# Nanobody variants against an OmpR family response regulator

The target, a DNA-binding response regulator of the OmpR family from Alphaproteobacteria: MSAAALLLVVEDEPLILMELETALEDAGFQVLSAHDAKTAMRLYGERSADVRAVLTDIRLGNGPTGWDVARHARESVPTLPVVYVSGDSAGDWAVHGVPNSVMIPKPYAFAQIVTAVSTLMNAPDQLLTQPQN

The starting nanobody: QGQLVESGGGLVQPGGSLRLSCADAGDLFSNSLMAWYRQAPGKERELVARITVKGKIKYADFVKGRFTISRDNAKSTLYLQMNSLKPEDTAMYYCARVNSLRWGQAYWGQGTRVTVSA

The predicted pose of the binder on its target:
């Protein structure tokens, strides 16, 4: 197992993606980053054996969404940890979110991201979903 | 919600210098990551430089030591000192902000134009 867990991070706003990448690397993760869902799904396909979790914004400009990224990733690793970030209501997560995922509403503090990712990566396979923040 | 106002752009000869300023009227500046981006006609917006709340700086490769980003939290102002300007630096320059306690939202100024020509 590598010294640092590899995260796939998907965010279409360049400044936010760069800050997430920097902060997550400073927190001890490796980051594979993408600005849109199509690129994210391609990169995931190339690195699916290494990726330990997905962090994705739901709205990724035109085209496929963070919902699509998560479903794609779960096709090869059905229990892959997924954290969504969204400006939308929790209602969309209930309908479209993959099982046992977490949704963090915008705006958020960085600590919420680290907590959600770490909790999901270390959680045993259980009947109950981890509490959403 | 503060407004970002860029200034300091203009026409300058190759090899010249300009200092861009970005004033933030709100009280969010000192807790925000600040960045300069630029966009030339027909091109995608690209990072020039960014500086974090803790002062960690990143420059785009094309800068090659010619530009210096800085911030003055007391004046809520971001700066970009641009030296050794080249025609390729001609672009609209934008100030951007992401608050460290309210991630997920970026705010952009309207931009200031820099033209480098003889």
């Amino acid at each position: 197992m590598s010294a640092a867990a590899l995260l796939l991070v998907v965010e279409d706003e360049p400044l936010i993606l760069m800050e997430l990448e920097t902060a997550l690397e400073d927190a001890g993760f490796q980051v594979l980053s993408a600005h849109d869902a199509k690129t994210a799904m391609r990169l995931y396909g190339e690195r699916s054996a290494d990726v330990r979790a997905v962090l994705t914004d739901i709205r990724l400009g035109n085209g496929p969404t963070g919902w699509d990224v998560a479903r794609h990733a779960r096709e090869s690793v059905p229990t892959l940890p997924v954290v969504y970030v969204s400006g939308d209501s929790a209602g969309d997560w209930a309908v479209h979110g993959v099982p046992n995922s977490v949704m963090i509403p915008k705006p958020y503090a960085f600590a919420q991201i680290v907590t959600a990712v770490s909790t999901l990566m270390n959680a045993p396979d259980q009947l109950l979903t981890q509490p959403q923040n | 919600q503060g407004q970002l106002v860029e200034s300091g752009g203009g026409l300058v000869q190759p090899g010249g210098s300009l200092r861009l300023s970005c004033a933030d009227a709100g009280d969010l500046f000192s807790n925000s990551l600040m960045a300069w981006y630029r966009q030339a006609p027909g091109k995608e917006r690209e990072l020039v430089a960014r500086i974090t709340v803790k002062g960690k700086i990143k420059y785009a490769d094309f800068v090659k030591g010619r530009f210096t980003i800085s911030r003055d939290n007391a004046k809520s102002t971001l700066y970009l000192q641009m030296n050794s300007l080249k025609p390729e630096d001609t672009a609209m320059y934008y100030c951007a902000r992401v608050n460290s306690l309210r991630w997920g939202q970026a705010y952009w100024g309207q931009g200031t134009r820099v033209t480098v020509s003889a």

The site centred on a target helix presenting hydrophobic Leu15, Ile16, Met18 and Leu20 alongside acidic Glu19 and Asp26. Glu13 lay just before it, and the target's stretch from Lys106 to Phe110 completed the surface. The nanobody approached with all three CDRs and part of its framework. Numbering is sequential along each chain and follows no antibody scheme.

All structures and outcomes here were predicted by computation, and none was tested in the laboratory. Each step was compared with the reference, the best design up to that point.

## Step 1: arginine in place of Thr52, valine in place of Ala106

With arginine in place of Thr52 and valine in place of Ala106, predicted affinity was higher. The CDR2 threonine had made no stable contact, whereas arginine formed a salt bridge to target Glu19 and a hydrogen bond to Thr22. In CDR3, valine lay against target Glu13 and Ile16, as alanine had. Charge pairing was a plausible source of the gain, but neither change was tested alone. Both were carried forward.

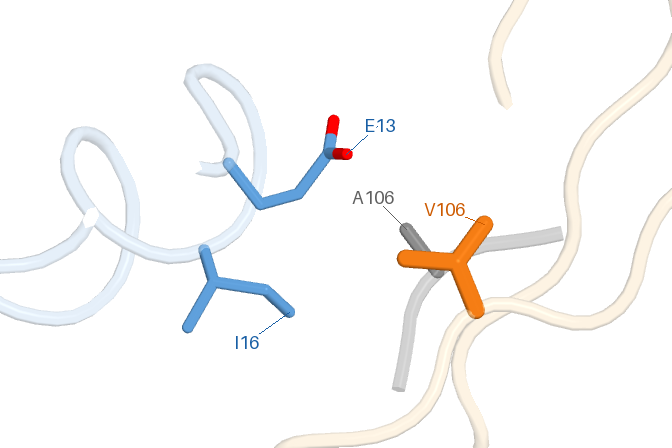
Valine (orange) in place of Ala106 (gray), with target Glu13 and Ile16 (blue). Throughout, dashed lines are the polar contacts of just the one model drawn; some don't hold up in repeat predictions, and the text doesn't count them.

## Step 2: isoleucine in place of Leu33, arginine in place of Gly104

Isoleucine in place of Leu33, with arginine in place of Gly104, ranked worse and was dropped. In CDR1, isoleucine traded target Leu15 for Phe110, while the CDR3 arginine reached target Pro107 and the Lys106 backbone. Neighbouring binder Trp103 shifted from target Glu19 and Leu20 towards Ile16 and Lys106, a rearrangement that may have cost more than it supplied.

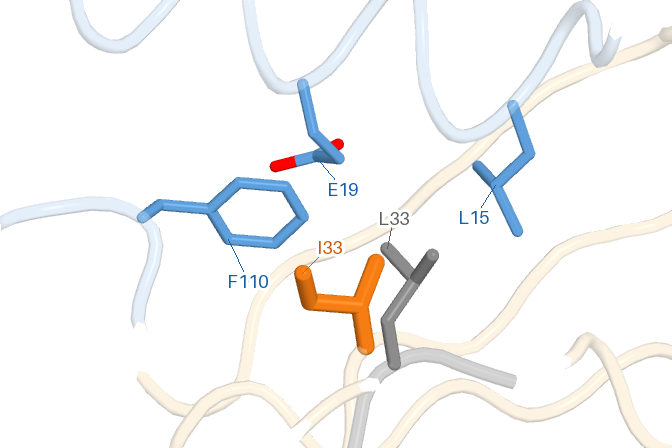
Isoleucine in place of Leu33, with target Leu15, Glu19 and Phe110.

## Step 3: phenylalanine in place of Leu33

Phenylalanine in place of Leu33 was predicted to improve binding and entered the reference. Leucine had touched target Leu15 and Glu19; the ring kept only Glu19, against which binder Arg52 now also packed. A flat face may have covered the glutamate's aliphatic stem better, though the contacts alone did not explain the gain.

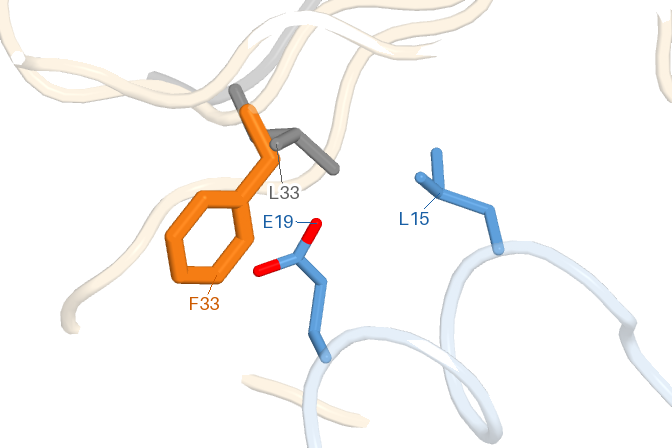
Phenylalanine in place of Leu33, with target Leu15 and Glu19.

## Step 4: leucine in place of Arg50, phenylalanine in place of Trp103

Predicted affinity was far lower with leucine in place of Arg50 and phenylalanine in place of Trp103. In CDR2, leucine still met target Leu15 and Met18 but could not replace the salt bridge to Glu19 or the hydrogen bond to Thr22. The smaller CDR3 ring no longer reached target Phe110. Either loss could have been responsible, and the reference stood.

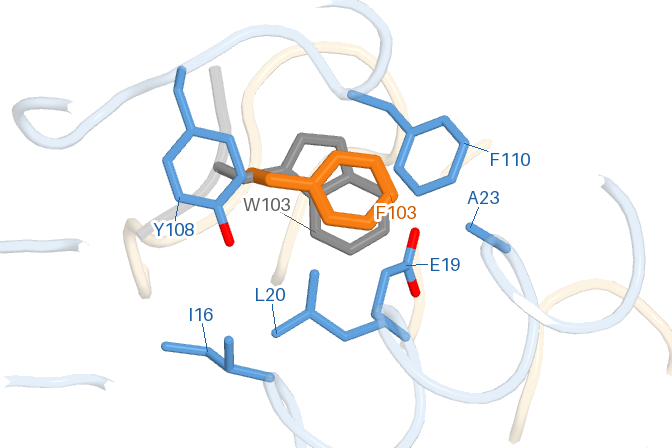
Phenylalanine in place of Trp103, with target Glu19, Leu20, Tyr108 and Phe110.

## Step 5: methionine in place of Arg102, threonine in place of Gly104

Methionine in place of Arg102 and threonine in place of Gly104, both in CDR3, were far inferior by the score. Methionine kept arginine's contact with target Pro107 and added Tyr108 and Ala109, while threonine, like glycine, only grazed the surface. Binder Arg50 lost target Met18, but the contacts offered little explanation. Lost positive charge or reduced loop flexibility may have mattered.

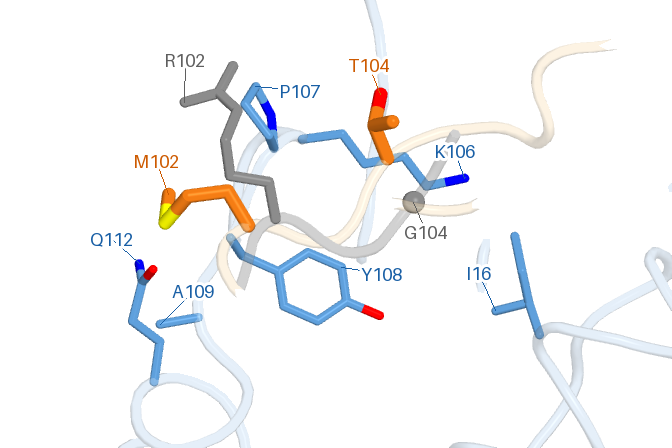
Methionine and threonine in place of Arg102 and Gly104, with target Ile16 and Lys106 to Ala109.

## Step 6: arginine in place of Lys56, leucine in place of Val98

Arginine in place of Lys56 and leucine in place of Val98 ranked far better. The CDR2 lysine had paired with target Asp26 at the start but had no lasting contact in the reference; arginine made that salt bridge. In CDR3, valine had rested on target Leu15, and the longer leucine also covered Ile16 and Glu19. Extra reach could have helped at either position, and both changes were kept.

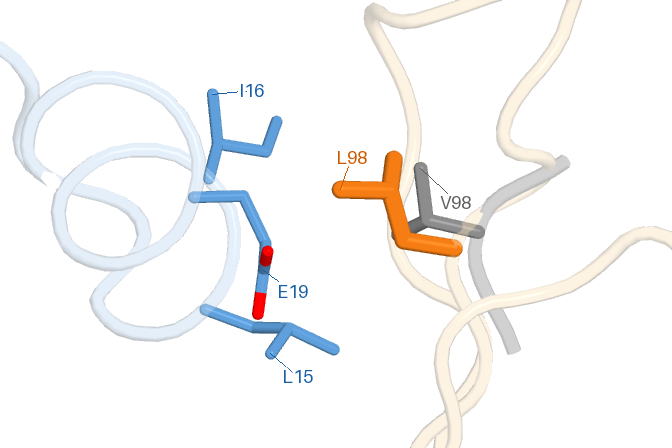
Leucine in place of Val98, with target Leu15, Ile16 and Glu19.

## Step 7: tryptophan in place of Arg102, threonine in place of Trp103

Tryptophan in place of Arg102, with threonine in place of Trp103, was predicted to impair binding severely. The variant could not be placed reliably, so its contacts were unknown. In the reference, Arg102 had leaned on target Pro107, and Trp103 on target Glu19, Leu20, Tyr108 and Phe110. An indole moved one position along presumably could not fill the same space.

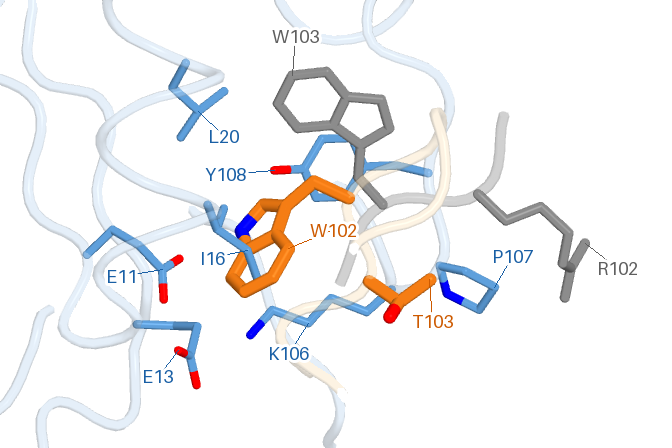
Tryptophan and threonine in place of Arg102 and Trp103, laid onto the reference pose, with target Ile16, Leu20, Pro107 and Tyr108.

## Step 8: threonine in place of Arg52, glycine in place of Trp103

The variant with threonine in place of Arg52 and glycine in place of Trp103 ranked worse. Threonine gave up the salt bridges that arginine by then made to target Glu19 and Asp26. Glycine preserved the main-chain hydrogen bond with target Tyr108 but none of the indole's packing. Binder Leu98 picked up target Phe110, apparently without making up the difference.

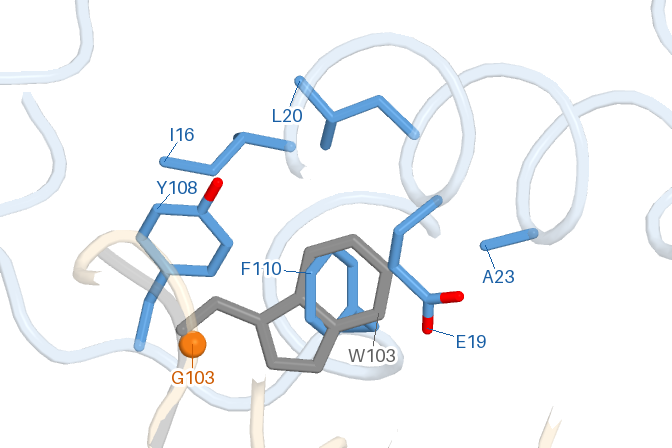
Glycine in place of Trp103, with target Glu19, Leu20, Tyr108 and Phe110.

## Step 9: serine in place of Gly104

Serine in place of Gly104 left predicted affinity about the same and was not adopted. Glycine had brushed target Ile16 and Lys106; serine rested on target Pro107, and binder Trp103 gained target Ile16. There seemed to be room for a small side chain, but little reward.

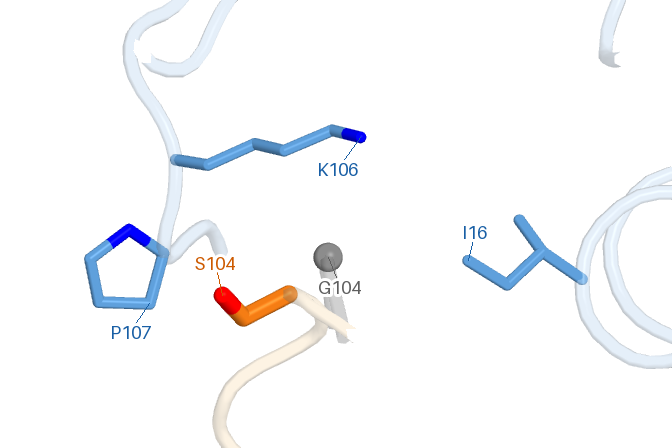
Serine in place of Gly104, with target Ile16, Lys106 and Pro107.

## Step 10: tyrosine in place of Phe33, lysine in place of Arg52

Tyrosine in place of Phe33 and lysine in place of Arg52 gave much lower predicted affinity. Both still engaged target Glu19, but lysine did not bridge to target Asp26, and binder Arg56 lost that partner too. Lysine's single amino group may have been unable to span the acids as a guanidinium did, although the tyrosine hydroxyl could also have contributed.

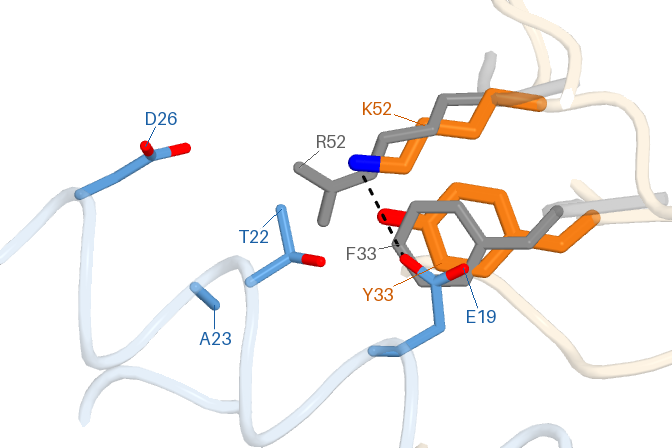
Tyrosine and lysine in place of Phe33 and Arg52, with target Glu19, Thr22, Ala23 and Asp26.

## Step 11: arginine in place of Ala96, valine in place of Gly104

With arginine in place of Ala96 and valine in place of Gly104, the design ranked far worse. No trustworthy pose emerged. Both original CDR3 residues had only skimmed the target, alanine at Leu15 and glycine at Ile16 and Lys106. Crowding, or a charge beside the hydrophobic patch, was a possible cause.

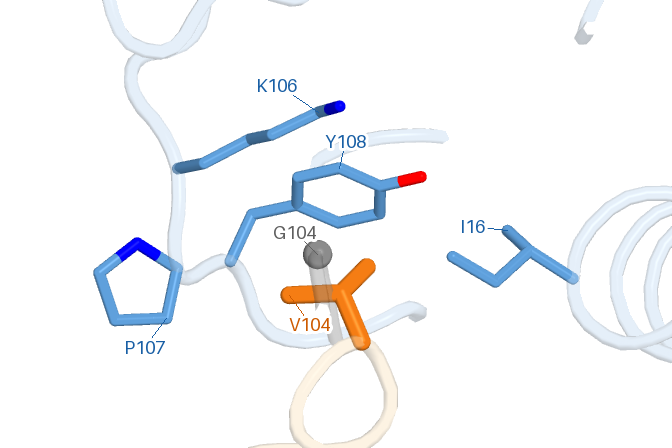
Valine in place of Gly104, with target Ile16, Lys106, Pro107 and Tyr108.

## Step 12: tryptophan in place of Val106

Tryptophan in place of Val106 was far inferior by the score. Valine had fitted against target Glu13, Leu15 and Ile16, whereas the indole lost Glu13 and found no new partner. As the only change, it suggested that this position suited a compact side chain.

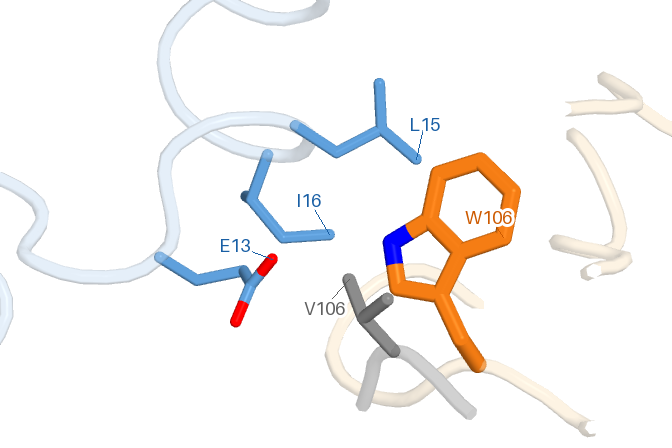
Tryptophan in place of Val106, with target Glu13, Leu15 and Ile16.

## Step 13: histidine in place of Phe33, phenylalanine in place of Ala96

Histidine in place of Phe33, together with phenylalanine in place of Ala96, was predicted to impair binding greatly. The pose was too uncertain to read contacts from. The ring that had covered target Glu19 became more polar, and, as in step 11, a large residue replaced the alanine near target Leu15, where space may have been tight.

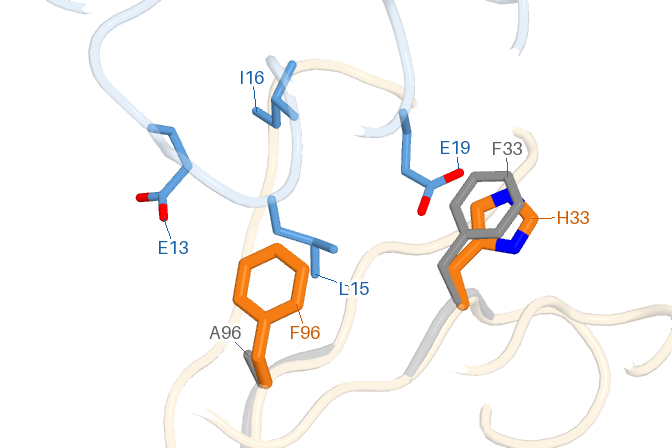
Histidine and phenylalanine in place of Phe33 and Ala96, laid onto the reference pose, with target Glu13, Leu15, Ile16 and Glu19.

## Step 14: glycine in place of Trp103, alanine in place of Val106

Predicted affinity was much lower with glycine in place of Trp103 and alanine in place of Val106. Glycine again kept only the backbone bond to target Tyr108, and alanine held target Ile16 while releasing Glu13 and Leu15. Binder Phe33 and Leu98 reached target Phe110, but the lost hydrophobic cover probably outweighed this.

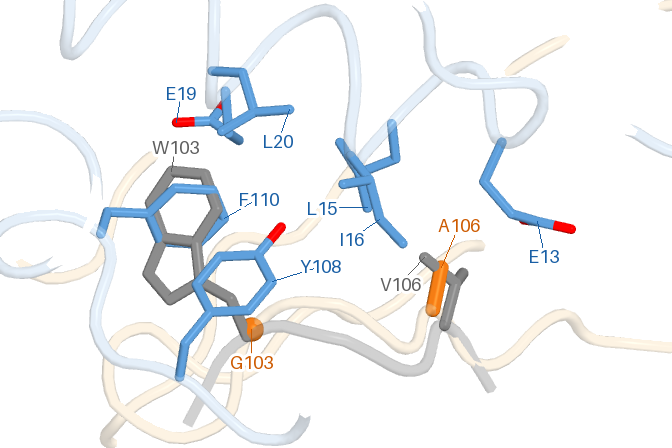
Glycine and alanine in place of Trp103 and Val106, with target Glu13, Leu15, Ile16, Leu20 and Tyr108.

## Step 15: glycine in place of Ala96, isoleucine in place of Leu98

Glycine in place of Ala96 and isoleucine in place of Leu98 ranked far worse. Glycine lost alanine's light touch on target Leu15, and isoleucine retained target Leu15 and Ile16 but not Glu19. These were modest differences for so large an effect; a looser backbone or isoleucine's branching may have unsettled CDR3.

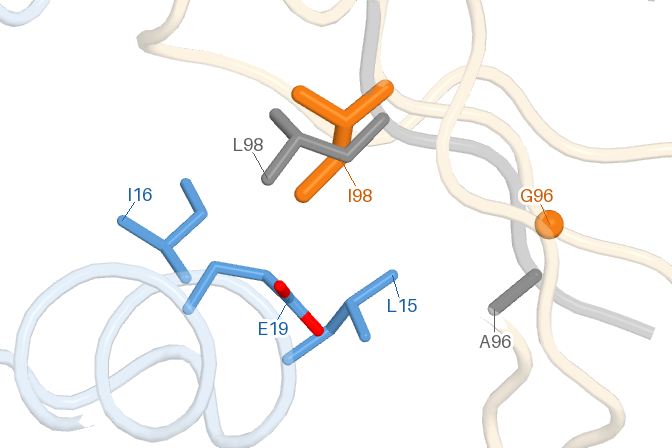
Glycine and isoleucine in place of Ala96 and Leu98, with target Leu15, Ile16 and Glu19.

## Step 16: valine in place of Leu98, glycine in place of Trp103

By the score, valine in place of Leu98 with glycine in place of Trp103 was greatly inferior. Valine exchanged target Ile16 and Glu19 for Phe110, and the indole's packing disappeared. Binder Ser100 gained a backbone hydrogen bond with target Phe110, but binder Tyr37 and Arg50 lost packing along the helix, suggesting a poorer fit overall.

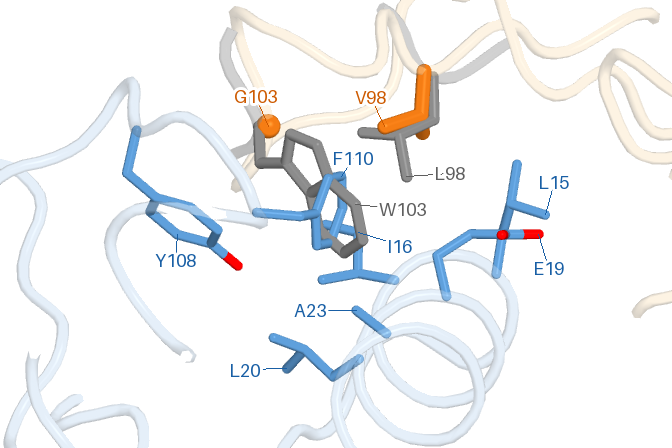
Valine and glycine in place of Leu98 and Trp103, with target Leu15, Ile16, Glu19, Tyr108 and Phe110.

## Step 17: histidine in place of Phe33, methionine in place of Leu101

Histidine in place of Phe33 and methionine in place of Leu101 lowered predicted affinity. Histidine still lay on target Glu19, and the CDR3 methionine, like leucine, scarcely reached target Tyr108 and Ala109. The contacts did not account for the decline, though a smaller, more polar ring may have packed less well.

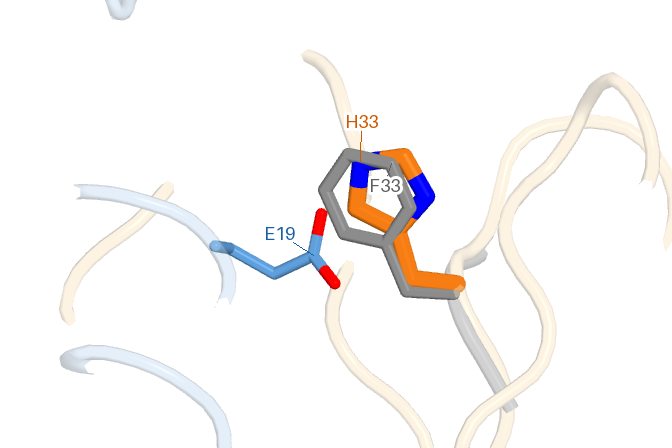
Histidine in place of Phe33, with target Glu19.

## Step 18: tyrosine in place of Leu101

Tyrosine in place of Leu101 ranked about level with the reference, which was retained. Binder Arg52 added a contact with target Thr22, but tyrosine stayed at the fringe of target Tyr108 and Ala109, as leucine had. The position appeared to be peripheral.

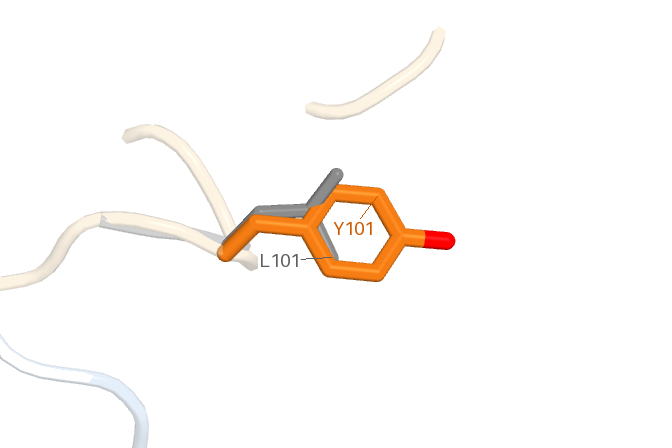
Tyrosine in place of Leu101, with no target residue near enough to be drawn.

## The final design

The best design was the reference from step 6, which ranked far better than the start and had a confidently predicted interface. It differed from the start by Phe33, Arg52, Arg56, Leu98 and Val106.

Its sequence: QGQLVESGGGLVQPGGSLRLSCADAGDLFSNSFMAWYRQAPGKERELVARIRVKGRIKYADFVKGRFTISRDNAKSTLYLQMNSLKPEDTAMYYCARLNSLRWGQVYWGQGTRVTVSA

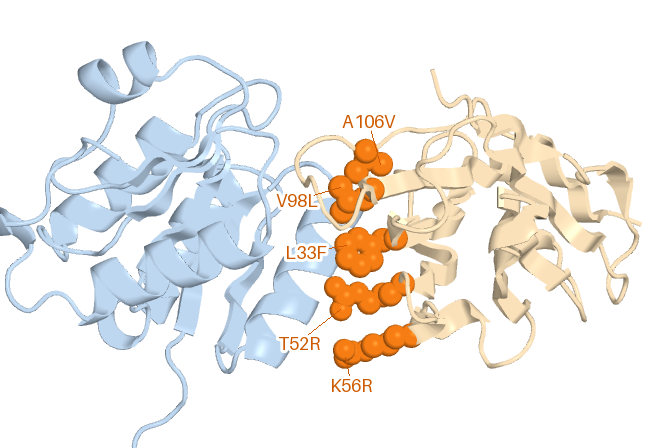
The whole final complex, with the target pale blue, the binder pale orange and the side chains that differ from the start as orange spheres.

## What this target wants from a binder

The predictions favored arginines at binder positions 50, 52 and 56, facing target Glu19 and Asp26, with phenylalanine at 33 lying over Glu19. Beside this charged region they favored closely fitted hydrophobic residues: leucine at 98 and valine at 106 over target Leu15 and Ile16, and tryptophan at 103 between the helix and target Tyr108 and Phe110. Framework Tyr37, Leu47 and Trp108 also met the target but were never varied. Because most changes came in pairs, the clearest individual preferences were phenylalanine over leucine at 33 and valine over tryptophan at 106.

The predictions also favored keeping alanine at binder position 96, arginine at 102 and glycine or serine at 104, while 101 tolerated tyrosine. They disfavored variants that gave up the CDR2 salt bridges, shrank Trp103, put a β-branched residue at 98, or added bulk beyond these choices at 96, 104 or 106.